The surface this binder covered was rich in arginine: a positively charged loop, flanked by strands and helices carrying several acidic side chains. It belonged to a ribosome-associated protein from Actinomycetes, and the binder was an antibody Fv. Every structure and binding effect here was predicted, and none was measured.

The target sequence: MAGRIDAGDHRLSYSVGDPAPSLRPGRSGHDEPMRDVEIQDDSIRLGQFLKLADLAADGGDARELLGAGEVTVNGEPESRRGRQLVPGDVVTVGEDGVRVFAPGA

The starting design: VH: QVQLQQSGPRLVRPSQTLSLTCAISGDSITNLDHYWSWIRQSPSRGLEWLGRTAPRSTAHNKYAVSVESRITVNPDTSRNQFTLQLNSVTPEDTALYYCAREYNTEKRRIGFDYWGQGTLVTVSS VL: QSALTQPASVSGSPGQSITISCTGTSSDIGLGNYVHWYQQHPDKAPKVLLYENSKRPSGVSSRFSGSKSGNTASLTISGLQAEDQADYHCQSDDRNGRTVFGGGTKLTVL

In silico complex, binder last:
């Protein structure tokens, strides 16, 4: 590993990607790594996930984001708060994307 | 009491556009807990979901892959109704067409809890 | 996008129990998506019979029960009655949020 220590490489065991880390994590920029958000069960409903992932402040905010057409799941629009998500699904709000993660799933 | 009242022609010629209307009473098409769909039924295919409109924006409508190149579902908030347009119909589009409401919240999903009365549409010369 | 598979018909005598299966794929029921069931009498629109695999709306008899395991959901009707003679449809979603229905099952009460 001569000559590089960077945030995007898990070989470095850093919790936020990496370190030489004049890099800042951004949720609105291009080329930022997608973060995983852990769920406790095998699935979660989309409105609950938006809150868990800090993409929505509360249920009312989640309803407004979904009603405004701001949310996609796996690259396709979704407006239903009760949409069931499973591990590996990718939820995007605007340009910010997060992936559903469940250990052992 | 929620009611869905359908209207539209029963006979459509091949290559024309099938247009149906679903008028909603006892609920609002802008209700963020509810989603509005068209579903058709034929002896050979059973129930077939065609598409869903989102409460506030048609840019986020979802359509069945089998019809997505030919279908549009449009809400009309001023009349509290929504429409189906299915372009370039063939005799294989002959079916009993329903509109339906989907109840869908984080608390529970009931599926399609209210249905219109059904409209039998024949596509024939 | 994908159809759910149901038997075309089942039959039973009054007082008996029957089960109607609904089999999907790893892209719908097998993902863990909920299954809903609809009862449809002749010349009527379908009505919700069970939702979220096994929950009964108000007014639906406890004779109707549901379960789900793997890719398959089941509707069980115990104590069959003549008015149970109807078509039964299952419904789920696929991975992309599109609704999928089963082909339907005609129940005949003998």
């Amino acid at each position: 590993m001569a000559g590089r220590i960077d945030a995007g490489d898990h070989r470095l065991s850093y919790s936020v990607g990496d370190p030489a880390p004049s890099l800042r994590p951004g949720r609105s920029g291009h080329d930022e790594p997608m973060r995983d958000v852990e769920i406790q069960d095998d699935s979660i409903r989309l409105g609950q996930f938006l809150k868990l992932a800090d993409l929505a402040a509360d249920g009312g905010d989640a309803r407004e984001l979904l009603g405004a057409g701001e949310v996609t799941v796996n690259g396709e629009p979704e407006s239903r708060r009760g949409r069931q998500l499973v591990p590996g699904d990718v939820v995007t709000v605007g340009e910010d994307g997060v992936r559903v993660f469940a250990p052992g799933a | 009491q929620v009611q869905l009242q359908q209207s539209g022609p029963r006979l459509v010629r091949p290559s024309q556009t099938l247009s149906l209307t679903c008028a909603i009473s006892g609920d609002s098409i802008t209700n963020l807990d509810h989603y509005w769909s068209w579903i058709r039924q034929s002896p050979s295919r059973g129930l077939e979901w065609l598409g869903r409109t989102a409460p506030r924006s048609t840019a986020h409508n979802k359509y069945a892959v089998s019809v997505e190149s030919r279908i549009t579902v449009n809400p009309d908030t001023s009349r509290n109704q929504f429409t189906l347009q299915l372009n370039s119909v063939t005799p294989e589009d002959t079916a009993l067409y329903y509109c339906a409401r989907e109840y869908n919240t984080e608390k529970r999903r009931i599926g399609f809890d209210y249905w219109g009365q059904g409209t039998l549409v024949t596509v024939s010369s | 996008q994908s159809a759910l598979t149901q038997p075309a018909s089942v039959s039973g005598s009054p007082g008996q129990s029957i089960t109607i299966s609904c089999t999907g794929t790893s892209s719908d029921i097998g993902l863990g998506n909920y299954v809903h069931w609809y009862q449809q009498h002749p010349d009527k629109a379908p009505k919700v019979l069970l939702y979220e695999n096994s929950k009964r709306p108000s007014g639906v008899s406890s004779r109707f029960s549901g379960s789900k395991s793997g890719n398959t959901a089941s509707l069980t009707i115990s104590g069959l009655q003549a008015e149970d003679q109807a078509d039964y449809h299952c419904q789920s979603d696929d991975r992309n949020g599109r609704t999928v229905f089963g082909g339907g099952t005609k129940l005949t009460v003998l």

Binder residues are labelled heavy or light, numbered sequentially along each chain; all others belong to the target.

The first step changed heavy Glu106 to Asn. The glutamate lay against Gly47 and Gln48 and formed a salt bridge with Arg81. The variant underperformed the starting design in silico. No reliable pose emerged, but losing the charge beside Arg81 was a plausible cause.

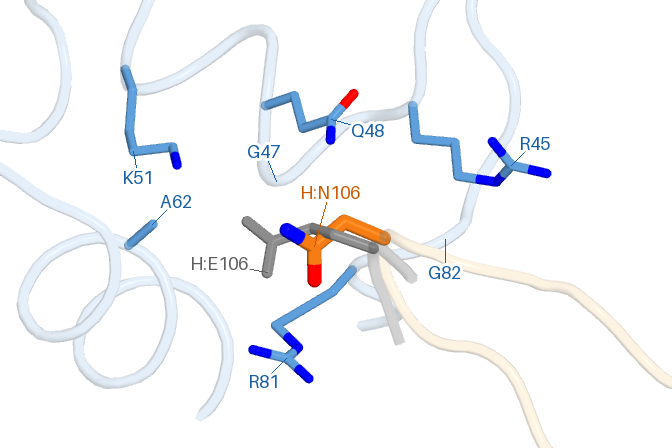
Heavy Glu106 to Asn, with the old side chain gray, the new one orange, and target residues, including Gln48 and Arg81, blue. Throughout, dashed lines are the polar contacts of just the one model drawn; the text counts only contacts that most of the models share.

Step two combined heavy Leu32 to Trp, heavy Arg52 to Trp, heavy Glu102 to Arg and heavy Asn104 to Leu. The leucine touched Arg63, and the others met Arg80, the glutamate through a salt bridge. This set underperformed badly in silico and gave no dependable pose. Added bulk and a reversed charge facing Arg80 were both suspects.

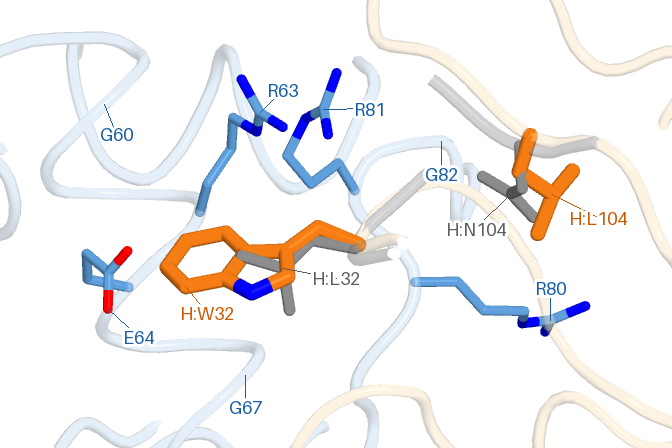
Heavy Asn104 to Leu and heavy Leu32 to Trp, overlaid on the earlier pose near Arg63, Arg80 and Gly82.

Next came light Asn96 to Asp, at a residue that only grazed Glu76 and Arg83. In silico, it underperformed by a wide margin, and its placement was uncertain. Repulsion from Glu76 was possible, though such faint contacts hardly explained the loss.

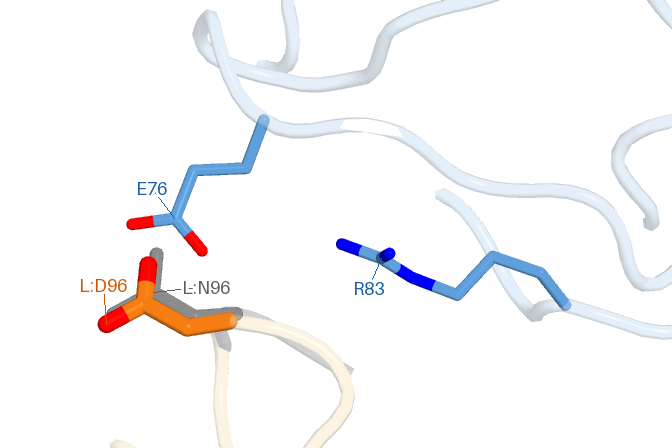
Light Asn96 to Asp, overlaid on the earlier pose beside Glu76 and Arg83.

Step four returned to the partner of Arg81, changing heavy Glu106 to His. It underperformed in silico, without a trustworthy pose. Neither histidine nor asparagine supplied a negative charge, which suggested that the acid mattered here.

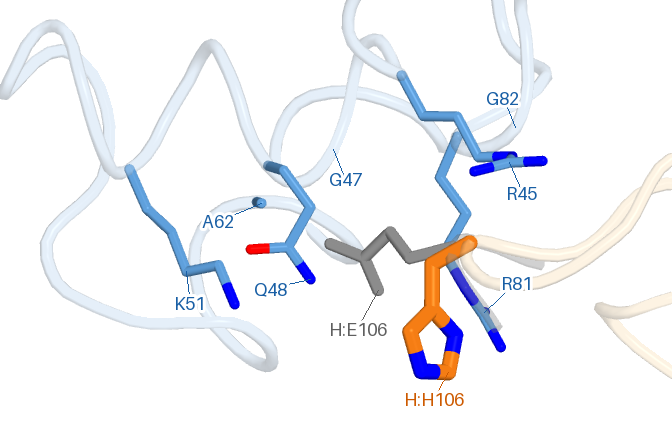
Heavy Glu106 to His near Arg45, Gln48 and Arg81.

Step five made heavy Lys107 to Tyr, light Leu31 to Met and light Gly97 to Trp. The lysine and glycine backbones hydrogen-bonded to Arg45 and Arg80 respectively, while the leucine touched Val86. The trio underperformed heavily in silico and could not be placed reliably. Tryptophan may have crowded Arg80, although that edit was never isolated.

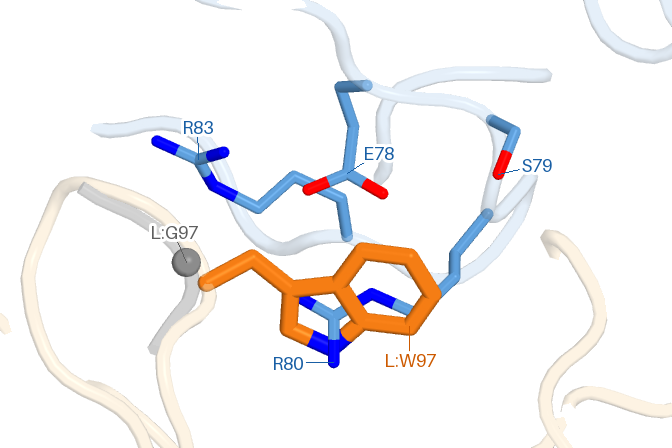
Light Gly97 to Trp, overlaid on the earlier pose near Glu78, Arg80 and Arg83.

Still working from the start, step six made heavy Tyr35 to His, heavy Asn104 to Asp and light Gly97 to Ser. The old residues hydrogen-bonded, respectively, to the Ser79 backbone, the Gly82 backbone and Arg80. This design far outperformed the start in silico and became the current lead. Heavy His35 bonded to Ser79, heavy Asp104 to the backbones of Arg81 and Gly82, and light Ser97 to Glu78 and Arg80. Together, a better polar fit and an acid beside the basic loop probably outweighed losses elsewhere, including the bridge from light Arg98 to Glu76.

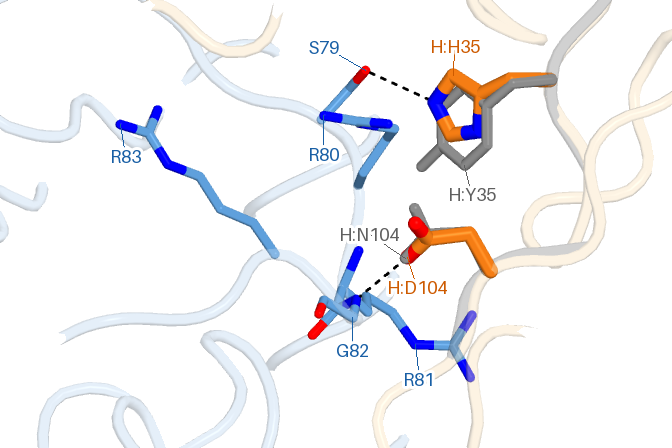
Heavy Asn104 to Asp and heavy Tyr35 to His along Ser79 to Arg83, with the old binder overlaid on the new pose.

Step seven brought heavy Arg52 to Tyr, heavy Lys107 to Glu and light Asp93 to Gln. The arginine sat against Arg80, the lysine backbone held Arg45, and the aspartate paired with Arg80. The result greatly underperformed the current lead in silico. The heavy positions kept their partners, but light Gln93 scarcely reached Arg80, so that lost salt bridge seemed the likeliest cost.

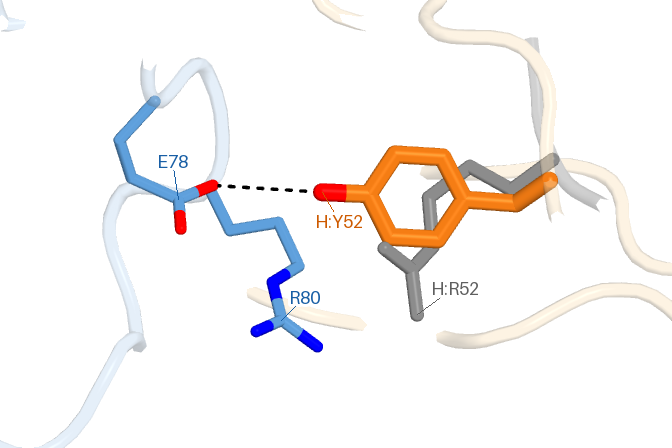
Heavy Arg52 to Tyr beside Glu78 and Arg80.

In step eight, light Leu31 to Gly removed a side chain that by now only brushed Val86. Performance in silico was essentially unchanged, and the edit was not kept. Glycine brushed Val86 too, suggesting that the leucine had contributed little.

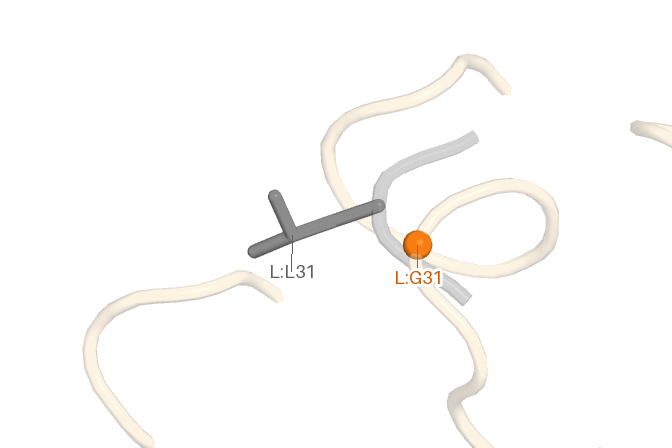
Light Leu31 to Gly, with no target residue near enough to draw.

Step nine joined heavy Asp33 to Asn, heavy Arg52 to Glu, heavy Ala59 to Thr and light Glu52 to Asp. In that order, the originals bridged Arg63 and Arg81, lay against Arg80, grazed Pro77 and bridged Arg45. Together the edits underperformed in silico. The pose shifted, with heavy Glu52 gaining a bridge to Arg80 and light Asp52 retaining Arg45, while heavy Asn33 managed only a hydrogen bond to Arg81. The new charge pair apparently could not repay what was lost.

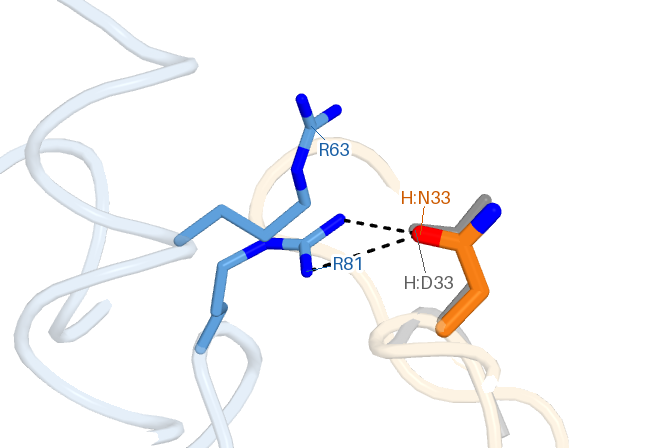
Heavy Asp33 to Asn near Arg63 and Arg81.

Step ten made heavy Thr58 to Ser, heavy Arg109 to Gln, light Leu31 to Gly and light Thr99 to Ser. Only the arginine had substantial contact, resting on Gly82 with its charge near Arg80. The variant outperformed the current lead in silico and replaced it. Heavy Gln109 and the backbone of heavy Thr105 now hydrogen-bonded to the Gly82 backbone, while the other edited positions stayed peripheral. Exchanging repulsion for hydrogen bonds was a reasonable explanation, though no edit could take sole credit.

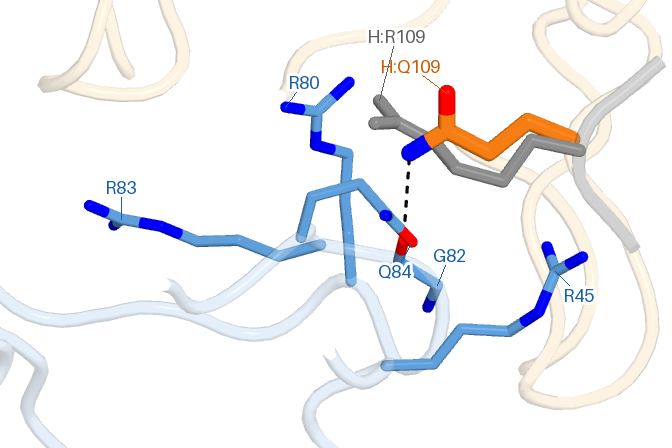
Heavy Arg109 to Gln near Arg80 and Gly82.

Step eleven introduced heavy Leu32 to Gln, heavy Asp104 to His, heavy Glu106 to Thr and light Arg95 to Tyr. The leucine rested on Arg63, and the others formed salt bridges with Arg80, Arg81 and Asp89 respectively. In silico this combination underperformed severely. The pose moved and those bridges vanished, along with the leucine's packing, probably weakening several anchors at once.

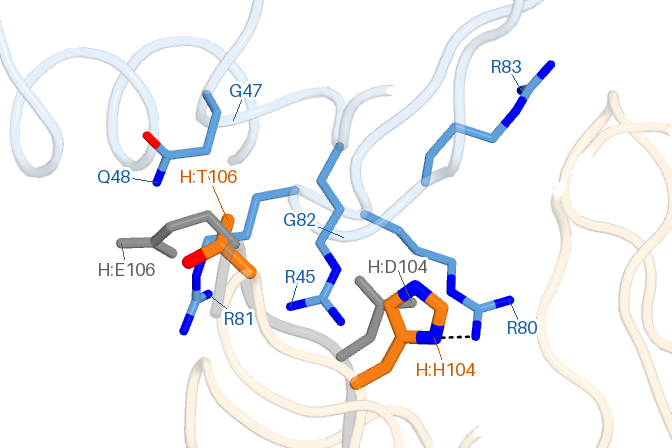
Heavy Glu106 to Thr and heavy Asp104 to His near Arg45, Arg80 and Arg81.

Step twelve tested light Arg95 to Val alone. The arginine bridged Asp89 and bonded through its backbone to Arg83. Valine underperformed by a large margin in silico. The binder adopted a different pose, with light Val95 at Ser79 and Arg80, suggesting that the long reach to Asp89 had helped set its orientation.

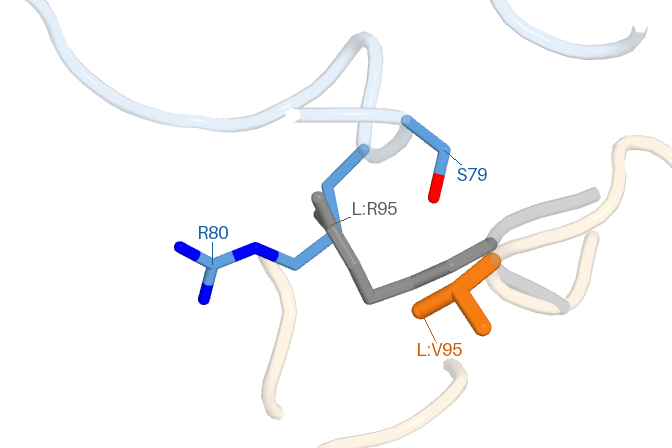
Light Arg95 to Val near Ser79 and Arg80, with the old binder overlaid on the new pose.

Heavy Lys107 to Ser followed, at a residue whose backbone bonded to Arg45. It ran about level with the current lead in silico and was set aside. The bond survived, as expected of a contact made by the main chain.

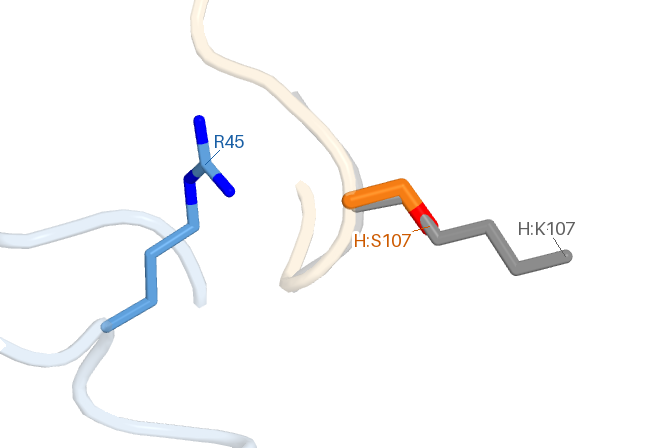
Heavy Lys107 to Ser beside Arg45.

Step fourteen changed heavy His60 to Thr, where the histidine leaned on Pro77. This single edit outperformed the current lead in silico and was carried forward. Threonine nestled against Pro77, Glu78 and Ser79 and hydrogen-bonded to Ser79. Its compact shape and hydroxyl probably suited this stretch better than the ring had.

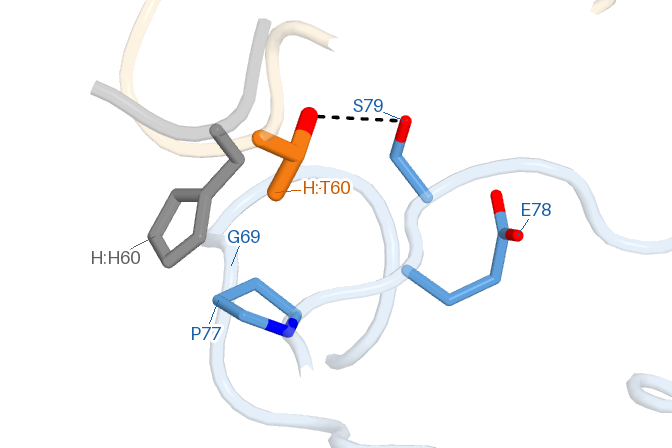
Heavy His60 to Thr beside Pro77, Glu78 and Ser79.

Step fifteen combined heavy His35 to Trp, heavy Asp104 to Glu and heavy Thr105 to Asp, whose original residues together held Ser79 through Gly82. The design underperformed sharply in silico. Tryptophan lost the hydrogen bond to Ser79, glutamate kept the Arg80 bridge but lost the Arg81 backbone, and heavy Asp105 left Arg81 and Gly82 for Arg45. Extra negative charge seemed no substitute for fit.

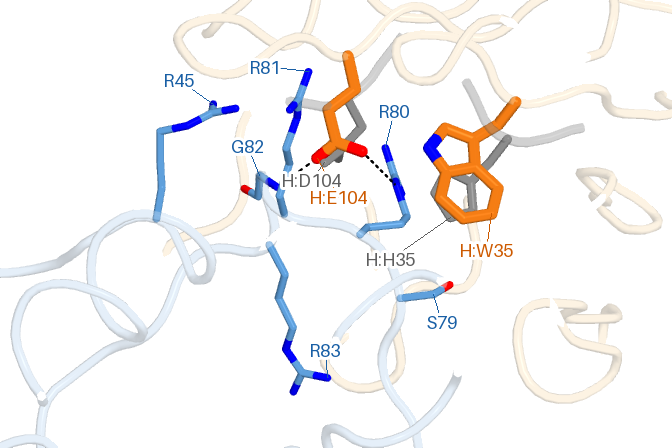
Heavy Asp104 to Glu and heavy His35 to Trp along Ser79 to Arg83.

Step sixteen made heavy Arg108 to Ser, light Gly31 to Leu and light Ser97 to Gly. The first two positions skimmed Arg45 and Val86, while the serine bonded to Glu78 and Arg80. These edits underperformed in silico. Light Gly97 offered only a backbone bond to Arg80, and heavy Asp104 lost its salt bridge, making the missing hydroxyl a likely contributor.

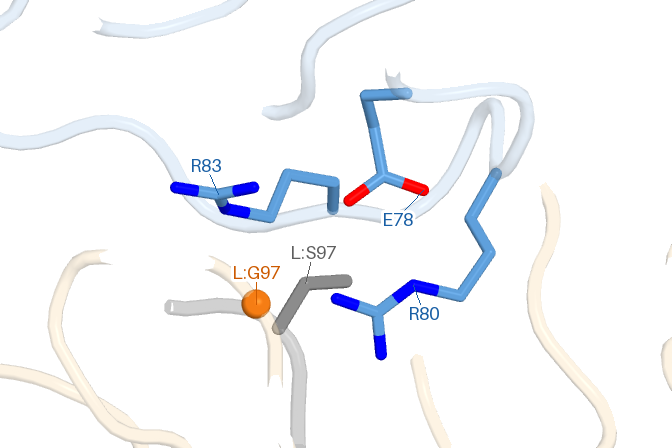
Light Ser97 to Gly near Glu78, Arg80 and Arg83.

Step seventeen involved heavy Ala59 to Val, heavy Gln109 to Arg, light Gly32 to Ser and light Ser97 to Gly. The alanine and glycine had marginal contacts, the glutamine bonded to Gly82, and the serine to Glu78 and Arg80. In silico, the variant underperformed. Heavy Arg109 kept the Gly82 bond but returned positive charge near Arg80, and light Gly97 again lacked the Glu78 bond. Either change could have contributed.

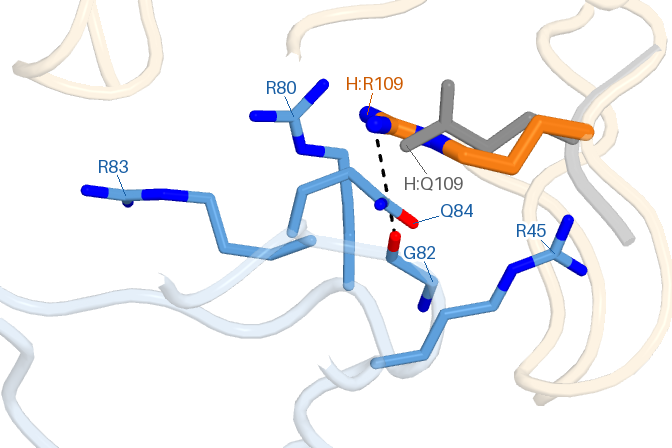
Heavy Gln109 to Arg near Arg80 and Gly82.

The best design was therefore that of step fourteen, which carried the edits of steps six and ten and far outperformed the start in silico.

Its sequence: VH: QVQLQQSGPRLVRPSQTLSLTCAISGDSITNLDHHWSWIRQSPSRGLEWLGRTAPRSSATNKYAVSVESRITVNPDTSRNQFTLQLNSVTPEDTALYYCAREYDTEKRQIGFDYWGQGTLVTVSS VL: QSALTQPASVSGSPGQSITISCTGTSSDIGGGNYVHWYQQHPDKAPKVLLYENSKRPSGVSSRFSGSKSGNTASLTISGLQAEDQADYHCQSDDRNSRSVFGGGTKLTVL

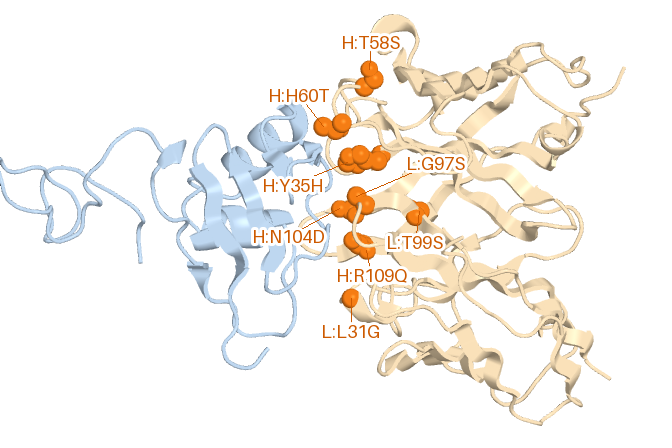
The final complex, with the target pale blue, the binder pale orange and side chains differing from the start as orange spheres.

So what did this target want? The predictions favored acids facing its arginines: heavy Glu102, heavy Asp104 and light Asp93 around Arg80, heavy Asp33 and heavy Glu106 at Arg81, and light Glu52 at Arg45. Light Arg95 supplied the opposite pairing with Asp89. They also favored modestly sized polar residues along Glu78 to Gly82, most clearly heavy Thr60 and, within grouped edits, heavy His35, heavy Gln109 and light Ser97. Light position 31 and heavy position 107 tolerated smaller residues. The predictions went against designs that removed established salt bridges, pressed tryptophan against the central loop, or placed an aspartate at light position 96.